# Substitutions in a helical minibinder against a Mucorales TPR-like protein

The target is a TPR-like protein from Mucorales, or possibly one domain of it. Its site is a mostly helical surface, with leucine and tyrosine side chains bordered by histidines and basic residues.

Target sequence: MDPEAAYKKGVECREAGNEAFKKGDYPAALSNYYHALLHLRTVGGHHPPNDLKERSNDQLVRIYNNMAAVLAKQEKWNRVLDNATKAREIDENNLKSKFRQGQAHGRMGNVDKAKELLNEVLAKDPKDAAVKQELALIQQKDKKGQEQVKNAYWGMFDREKK

Starting binder, 78 residues: GGGGSDDDLEEKLEEVMKEIDQVLDQFDDIFKMIEDDYEDTKKDGDDSDEIKKEYEDLMDLADKLFKESVDVLKDLLN

In silico complex, binder last:
Amino acid sequence: MDPEAAYKKGVECREAGNEAFKKGDYPAALSNYYHALLHLRTVGGHHPPNDLKERSNDQLVRIYNNMAAVLAKQEKWNRVLDNATKAREIDENNLKSKFRQGQAHGRMGNVDKAKELLNEVLAKDPKDAAVKQELALIQQKDKKGQEQVKNAYWGMFDREKK
Amino acid sequence: GGGGSDDDLEEKLEEVMKEIDQVLDQFDDIFKMIEDDYEDTKKDGDDSDEIKKEYEDLMDLADKLFKESVDVLKDLLN
């Protein structure tokens, strides 16, 4: 087993997955990304060179983030979260992965966790339009709920006027 | 006999067994991802023989690479 050859094969598969993703062929994209993961996992055998391990980890983070992006297009939010979490296990501070965790949580209704993660991304990149859009969607849902509560209280307040 | 030599061999065996467990965990995670993807694909109506064959080939590759990785680690004990 040649670790450098496994690394090169993993990169080739990731690039094929990216090409399928550009064409909108999401099943082919995910299939190629799984091949990439499999080959890159063999690079980590017994005591790999540090440079190769770091390069492999960089590729793994890229693959998990791209898989999360594909799954987000398919609205498979629990799988988006799983892949983004795998990426963060390797690179805890990755902003793309943290955004995908926040997006997935928001779309699954975990509003407090979504806001926490998305605001952390926004603090590091205040101009990120995608983060702002996700936060706006969450706030829009909160405003509708708060308006229903306010309307109920307004009716009670009106009855108590006297 | 010599305390250092026996302790070194047992330490090497423990390290290799730990690495085999890590390889198992890593490939098991990928097996589960592939299975989840196949189940979602079937639920979306893509349940053709060609798609089933594609997932079977992917699982066969995963199994082959898992076995090769474990064999490399076992060879360290020879």

All structures and binding outcomes here are computed predictions, and none comes from an assay.

Helix 1 of the starting binder lays Phe27, Ile30 and Ile34 across target Tyr34, Leu37, Leu38 and Arg41, while its aspartates pair with target Lys76, Arg79 and Lys86. Helix 2 adds leucines around target His35 and Leu38. Each candidate carries substitutions in the binder and is compared with the working design, the best sequence so far.

## Helix 2 and the nonpolar center

The L61P/L76I candidate is predicted to bind far more weakly than the working design. Binder Leu61 rests against target His35 and Leu38, whereas binder Leu76 has no steady partner. The candidate cannot be placed reliably on the target. Proline plausibly disrupts helix 2, although its effect is not isolated.

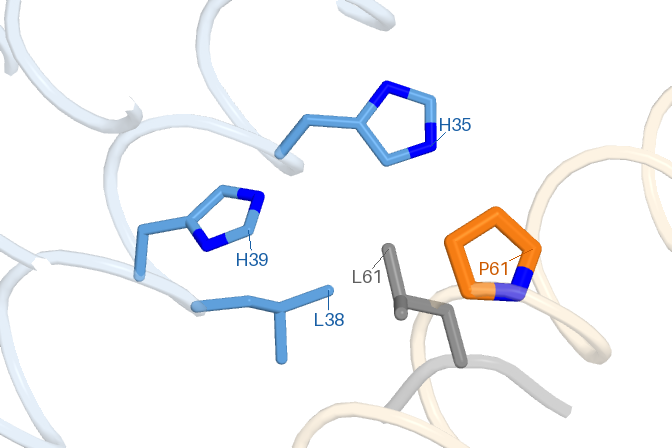
L61P beside target His35, Leu38 and His39, with the old side chain gray, the new one orange and target residues blue. Here and below, any dashes link polar atoms that lie close in one sampled model; a bond that most other predictions lack is treated as absent in the text.

After V72N, the modelled complex stays about as stable as before. Valine and asparagine both merely graze target Met1, so little seems to be gained or lost. The working design keeps valine.

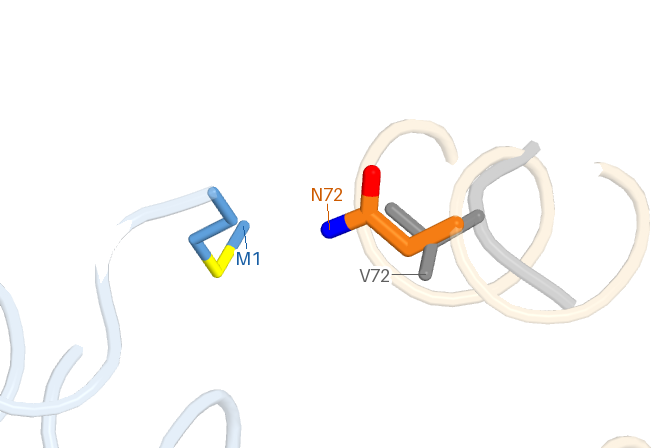
V72N beside target Met1.

With L58Y in place, predicted binding is far weaker. Binder Leu58 lies against target Tyr34 and His35, and with tyrosine no dependable binding mode emerges. The larger, hydroxyl-bearing ring probably fits this space poorly.

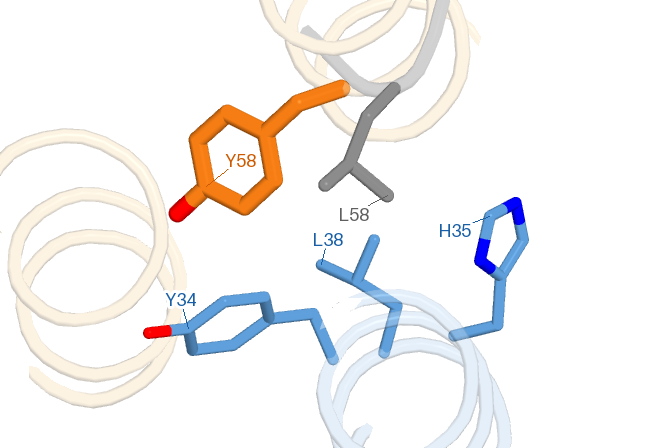
L58Y, laid onto the earlier design's pose, with target Tyr34, His35 and Leu38.

The M33V/L65F candidate is expected to be a much weaker binder. Binder Met33 reaches target Tyr64 and Lys86, and binder Leu65 covers target Leu38; after substitution, the binder's placement is uncertain. Valine is shorter and less suited to a helix, while phenylalanine adds bulk, so either could be responsible.

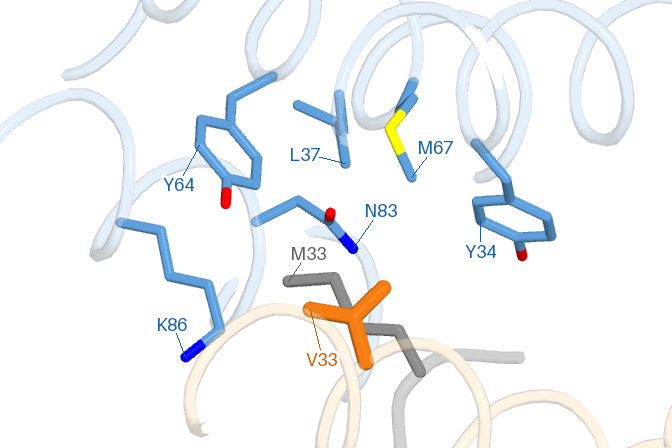
M33V among target residues including Tyr34, Tyr64, Asn83 and Lys86.

With Q26N/L61A/L76I, the modelled binder falls far short of the working design. Binder Asn26 trades packing on target Arg41 for a hydrogen bond to its backbone, and binder Ile76 remains unengaged. Alanine at 61 scarcely reaches target His35 and Leu38, which the leucine covered. The binder shifts, and its Asp29 leaves target Lys86 to pair with Arg41. Lost leucine packing is a plausible but unisolated cause.

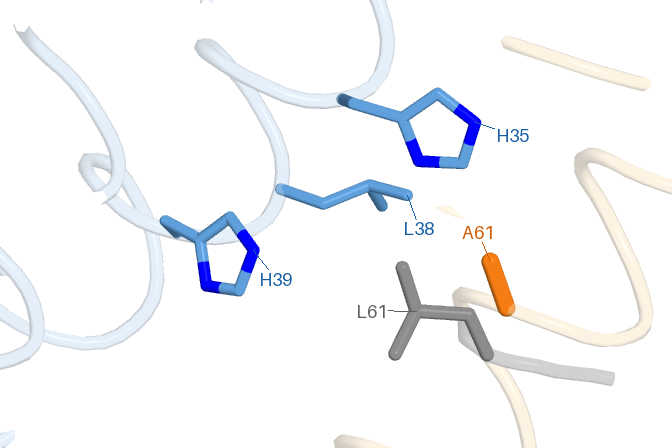
L61A beside target His35, Leu38 and His39.

For L58F, predicted binding is down. Like leucine, phenylalanine lies against target Tyr34 and His35, so the contacts do not explain the decline. Together with the larger loss for tyrosine, it suggests that binder position 58 prefers a smaller aliphatic side chain to a ring.

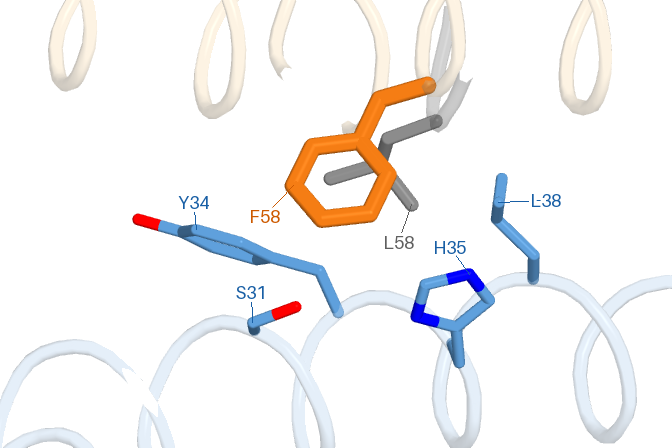
L58F beside target Ser31, Tyr34, His35 and Leu38.

## Helix 1 and the basic rim

The D40F candidate is predicted to bind far more weakly than the working design. Phenylalanine still touches target Lys76 but cannot reproduce the aspartate's salt bridge to target Arg79. Binder Asp37 also loses its packing and salt bridge with that arginine, suggesting that the ring upsets the whole charged cluster.

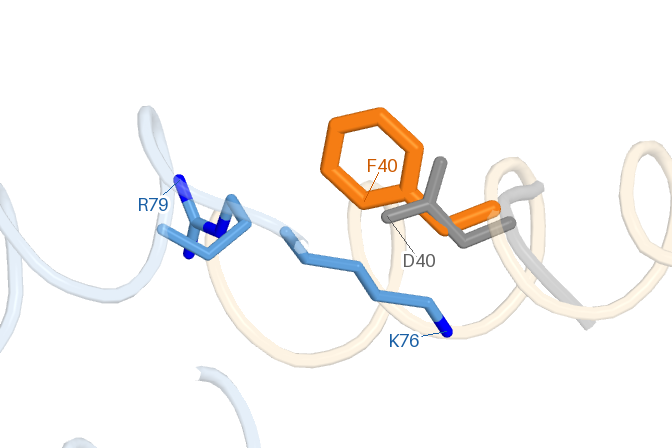
D40F beside target Lys76 and Arg79.

Owing to D29S/D44Y, the computed complex weakens. At binder position 29, a salt bridge to target Lys86 becomes a hydrogen bond, and at 44 the pairing with target Lys76 disappears. Binder Asp40 picks up that lysine, apparently without making up for the charges removed.

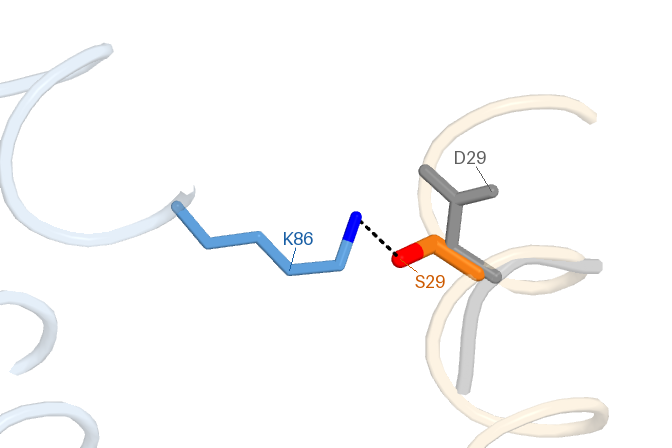
D29S beside target Lys86.

With E15R/M33W in place, predicted binding is much weaker. Binder position 15 loses a marginal contact with target His47. Tryptophan leaves methionine's partners, target Tyr64 and Lys86, for Tyr34 and Leu37. Binder Gln26 and Phe27 both lose their packing on target Arg41, and the phenylalanine also leaves target Leu38. The bulky indole may be prying this part of helix 1 away.

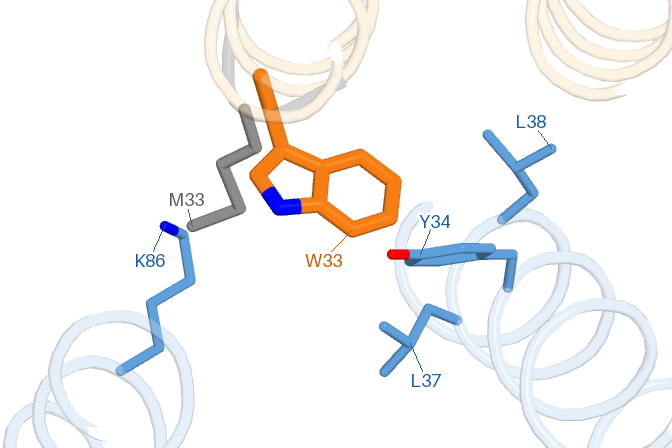
M33W, with the old binder laid onto the new pose, beside target Tyr34, Leu37, Leu38 and Lys86.

The Q26N candidate is predicted to be a stronger binder, and becomes the working design. Both amide side chains lie against target Arg41, so the contacts leave the gain unexplained. The result suggests that the loss with Q26N/L61A/L76I involves the other substitutions.

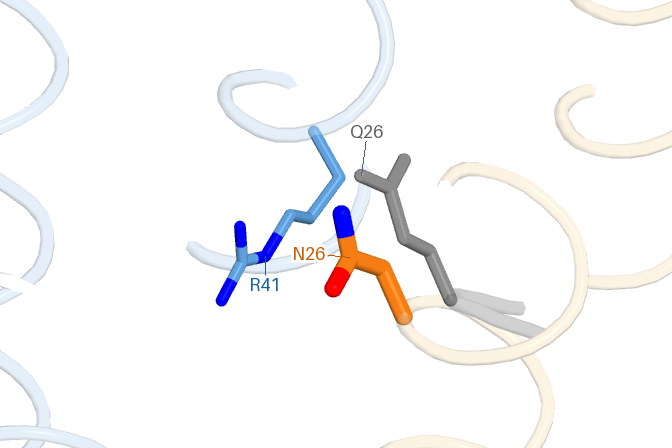
Q26N beside target Arg41.

With E19D/D37E/A62Q, the modelled binder badly underperforms the working design. Beforehand, binder Glu19 brushes target His47, binder Asp37 touches target Tyr34 and pairs with Arg79, and binder Ala62 sits against target Leu38. Afterward, no reliable arrangement is found. The longer acid could misalign the salt bridge, or glutamine could crowd a nonpolar contact.

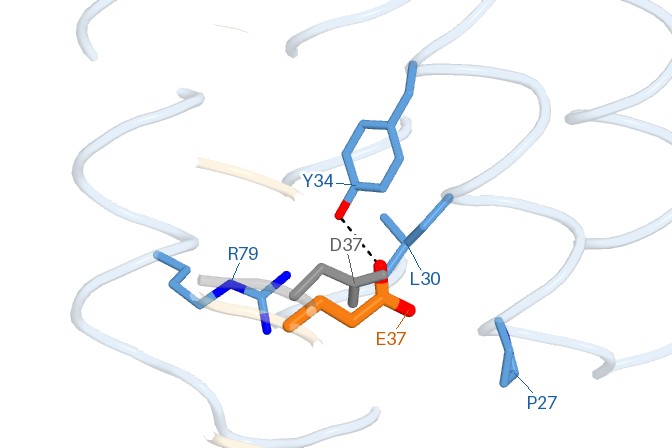
D37E beside target Pro27, Leu30, Tyr34 and Arg79.

## The two ends of the site

For E15Q/S69T/V72S, predicted binding is up, and all three substitutions are carried forward. In the design they replace, binder Val72 rests against target Met1 and His46; serine instead forms a hydrogen bond to that histidine. Binder position 15 has no steady partner before or after, and position 69 only skims target Thr42 and Gly45, adding Met1 as threonine. A small hydroxyl suits the polar imidazole, but its share of the gain is not isolated.

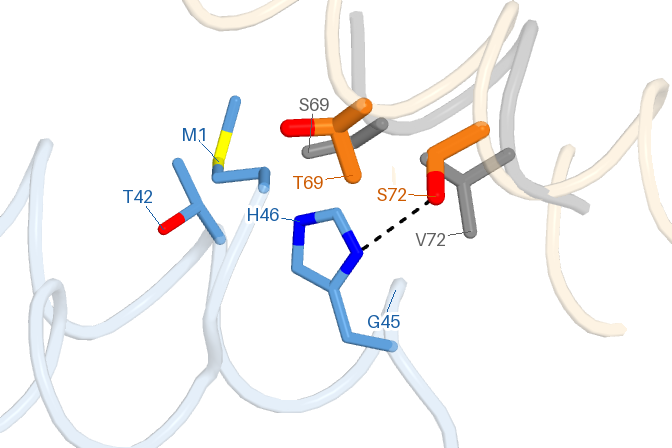
V72S and S69T beside target Met1, Thr42, Gly45 and His46.

The F31K/D37N candidate is predicted to bind more tightly, and becomes the working design. Binder Asn37 preserves packing on target Tyr34 and Arg79, with a hydrogen bond replacing the salt bridge. Binder Met33 gains contact with target Asn83, and binder Glu54 a hydrogen bond to target Ser31. Neither side chain at binder position 31 engages the target steadily, although lysine could act through the binder's own fold, so either substitution may contribute.

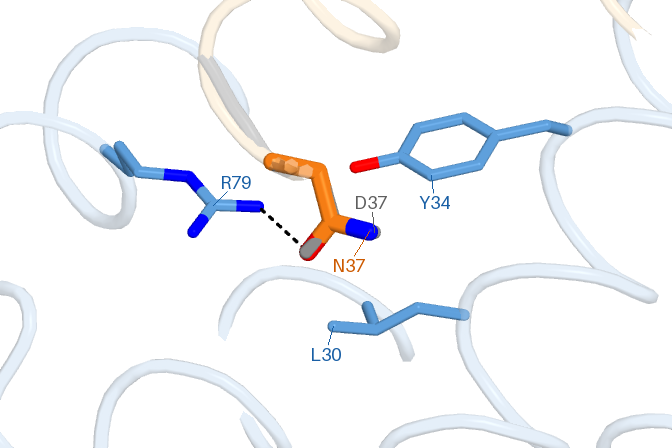
D37N beside target Leu30, Tyr34 and Arg79.

## Around target Leu38 and Arg41

Owing to A62Y/L65Y/S72L, the computed complex weakens sharply. Both tyrosines keep contact with target Leu38, and binder Tyr65 gains a hydrogen bond to target His39 while leaving Thr42. Binder Phe27 loses its hold on target Leu38, and leucine at 72 forfeits serine's hydrogen bonds to target His46 and the Gly45 backbone. Central crowding and lost polar contacts may both matter.

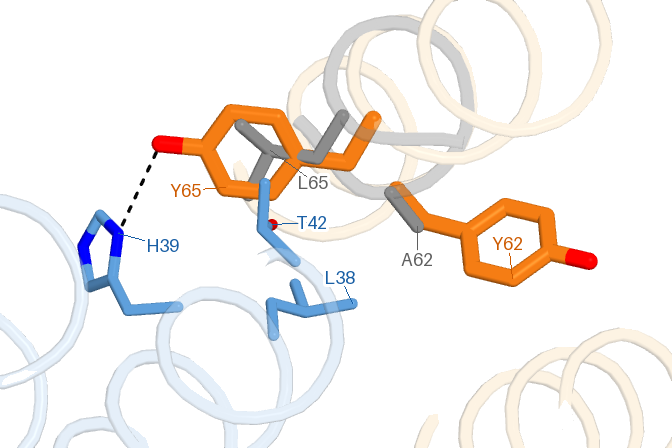
L65Y and A62Y beside target Leu38, His39 and Thr42.

With the reversion N26Q in place, predicted binding is about the same, and the binder keeps Asn26. Either residue lies against target Arg41. The earlier advantage of asparagine may therefore depend on the surrounding sequence.

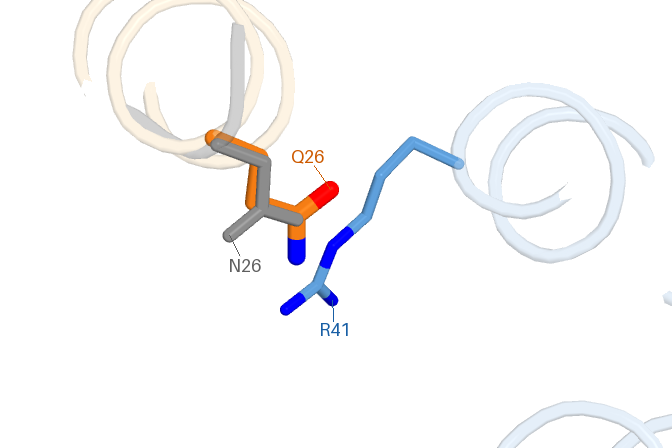
N26Q beside target Arg41.

The I30Y/N37Q candidate is expected to be a far weaker binder. Binder Ile30 nestles among target Leu37, Leu38 and Arg41, and binder Asn37 hydrogen-bonds to target Arg79, but the candidate has no well-defined placement. Both substitutions lengthen side chains that already reach their partners, which may prevent a close fit.

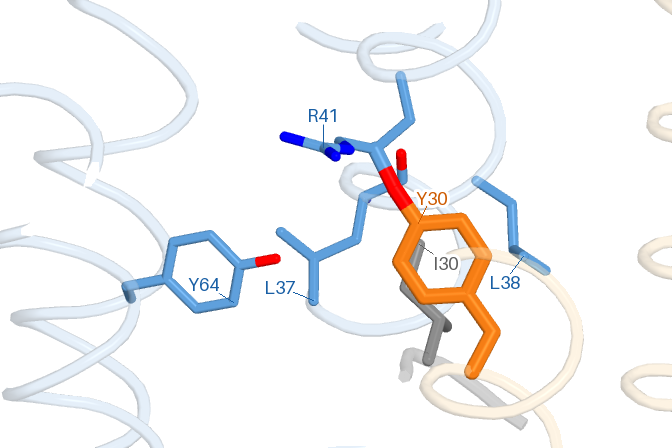
I30Y beside target Leu37, Leu38, Arg41 and Tyr64.

With I30Y/L76Y, the modelled binder falls far below the working design. Binder Tyr30 retains isoleucine's neighbors and adds hydrogen bonds to target Arg41 and Tyr64, while binder position 76 stays against target His47. However, packing is lost between binder Asp29 and target Lys86, and between binder Met33 and target Asn83. Both I30Y candidates fare poorly, which suggests that the ring is too large, though neither tests it alone.

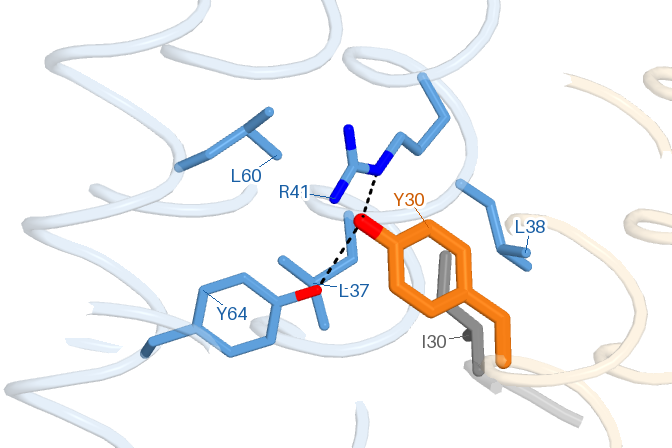
I30Y beside target Leu37, Leu38, Arg41, Leu60 and Tyr64.

## The whole interface

The best design carries E15Q/Q26N/F31K/D37N/S69T/V72S. Its interface is confidently modelled, and it is predicted to bind far better than the starting binder.

Final sequence: GGGGSDDDLEEKLEQVMKEIDQVLDNFDDIKKMIEDNYEDTKKDGDDSDEIKKEYEDLMDLADKLFKETVDSLKDLLN

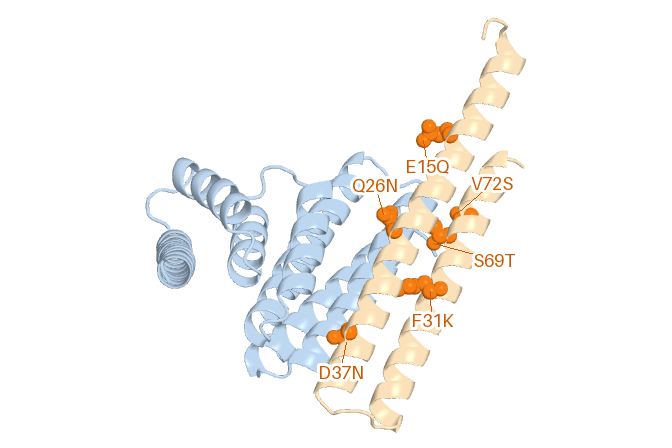
The final complex, with the target pale blue, the binder pale orange and side chains that differ from the start as orange spheres.

The predictions favor a closely fitted nonpolar center over target Tyr34, His35, Leu37 and Leu38. The binder supplies it with Phe27, aliphatic Ile30, Ile34, Leu58, Leu61 and Leu65, and small Ala62, while its flexible Met33 extends to target Tyr64, Asn83 and Lys86.

Around this center, they favor acids at binder positions 29, 40 and 44, facing target Lys86, Arg79 and Lys76, respectively. An amide suits position 26 beside target Arg41, a short polar residue suits 37 beside target Arg79, and serine suits 72 beside target Gly45 and His46.

They disfavor new aromatic rings in the center, proline or shortened side chains at packing positions, and removal of the acids at 29, 40 and 44. Of these warnings, only those for binder positions 58 and 40 rest on single substitutions; the rest are inferred from combinations.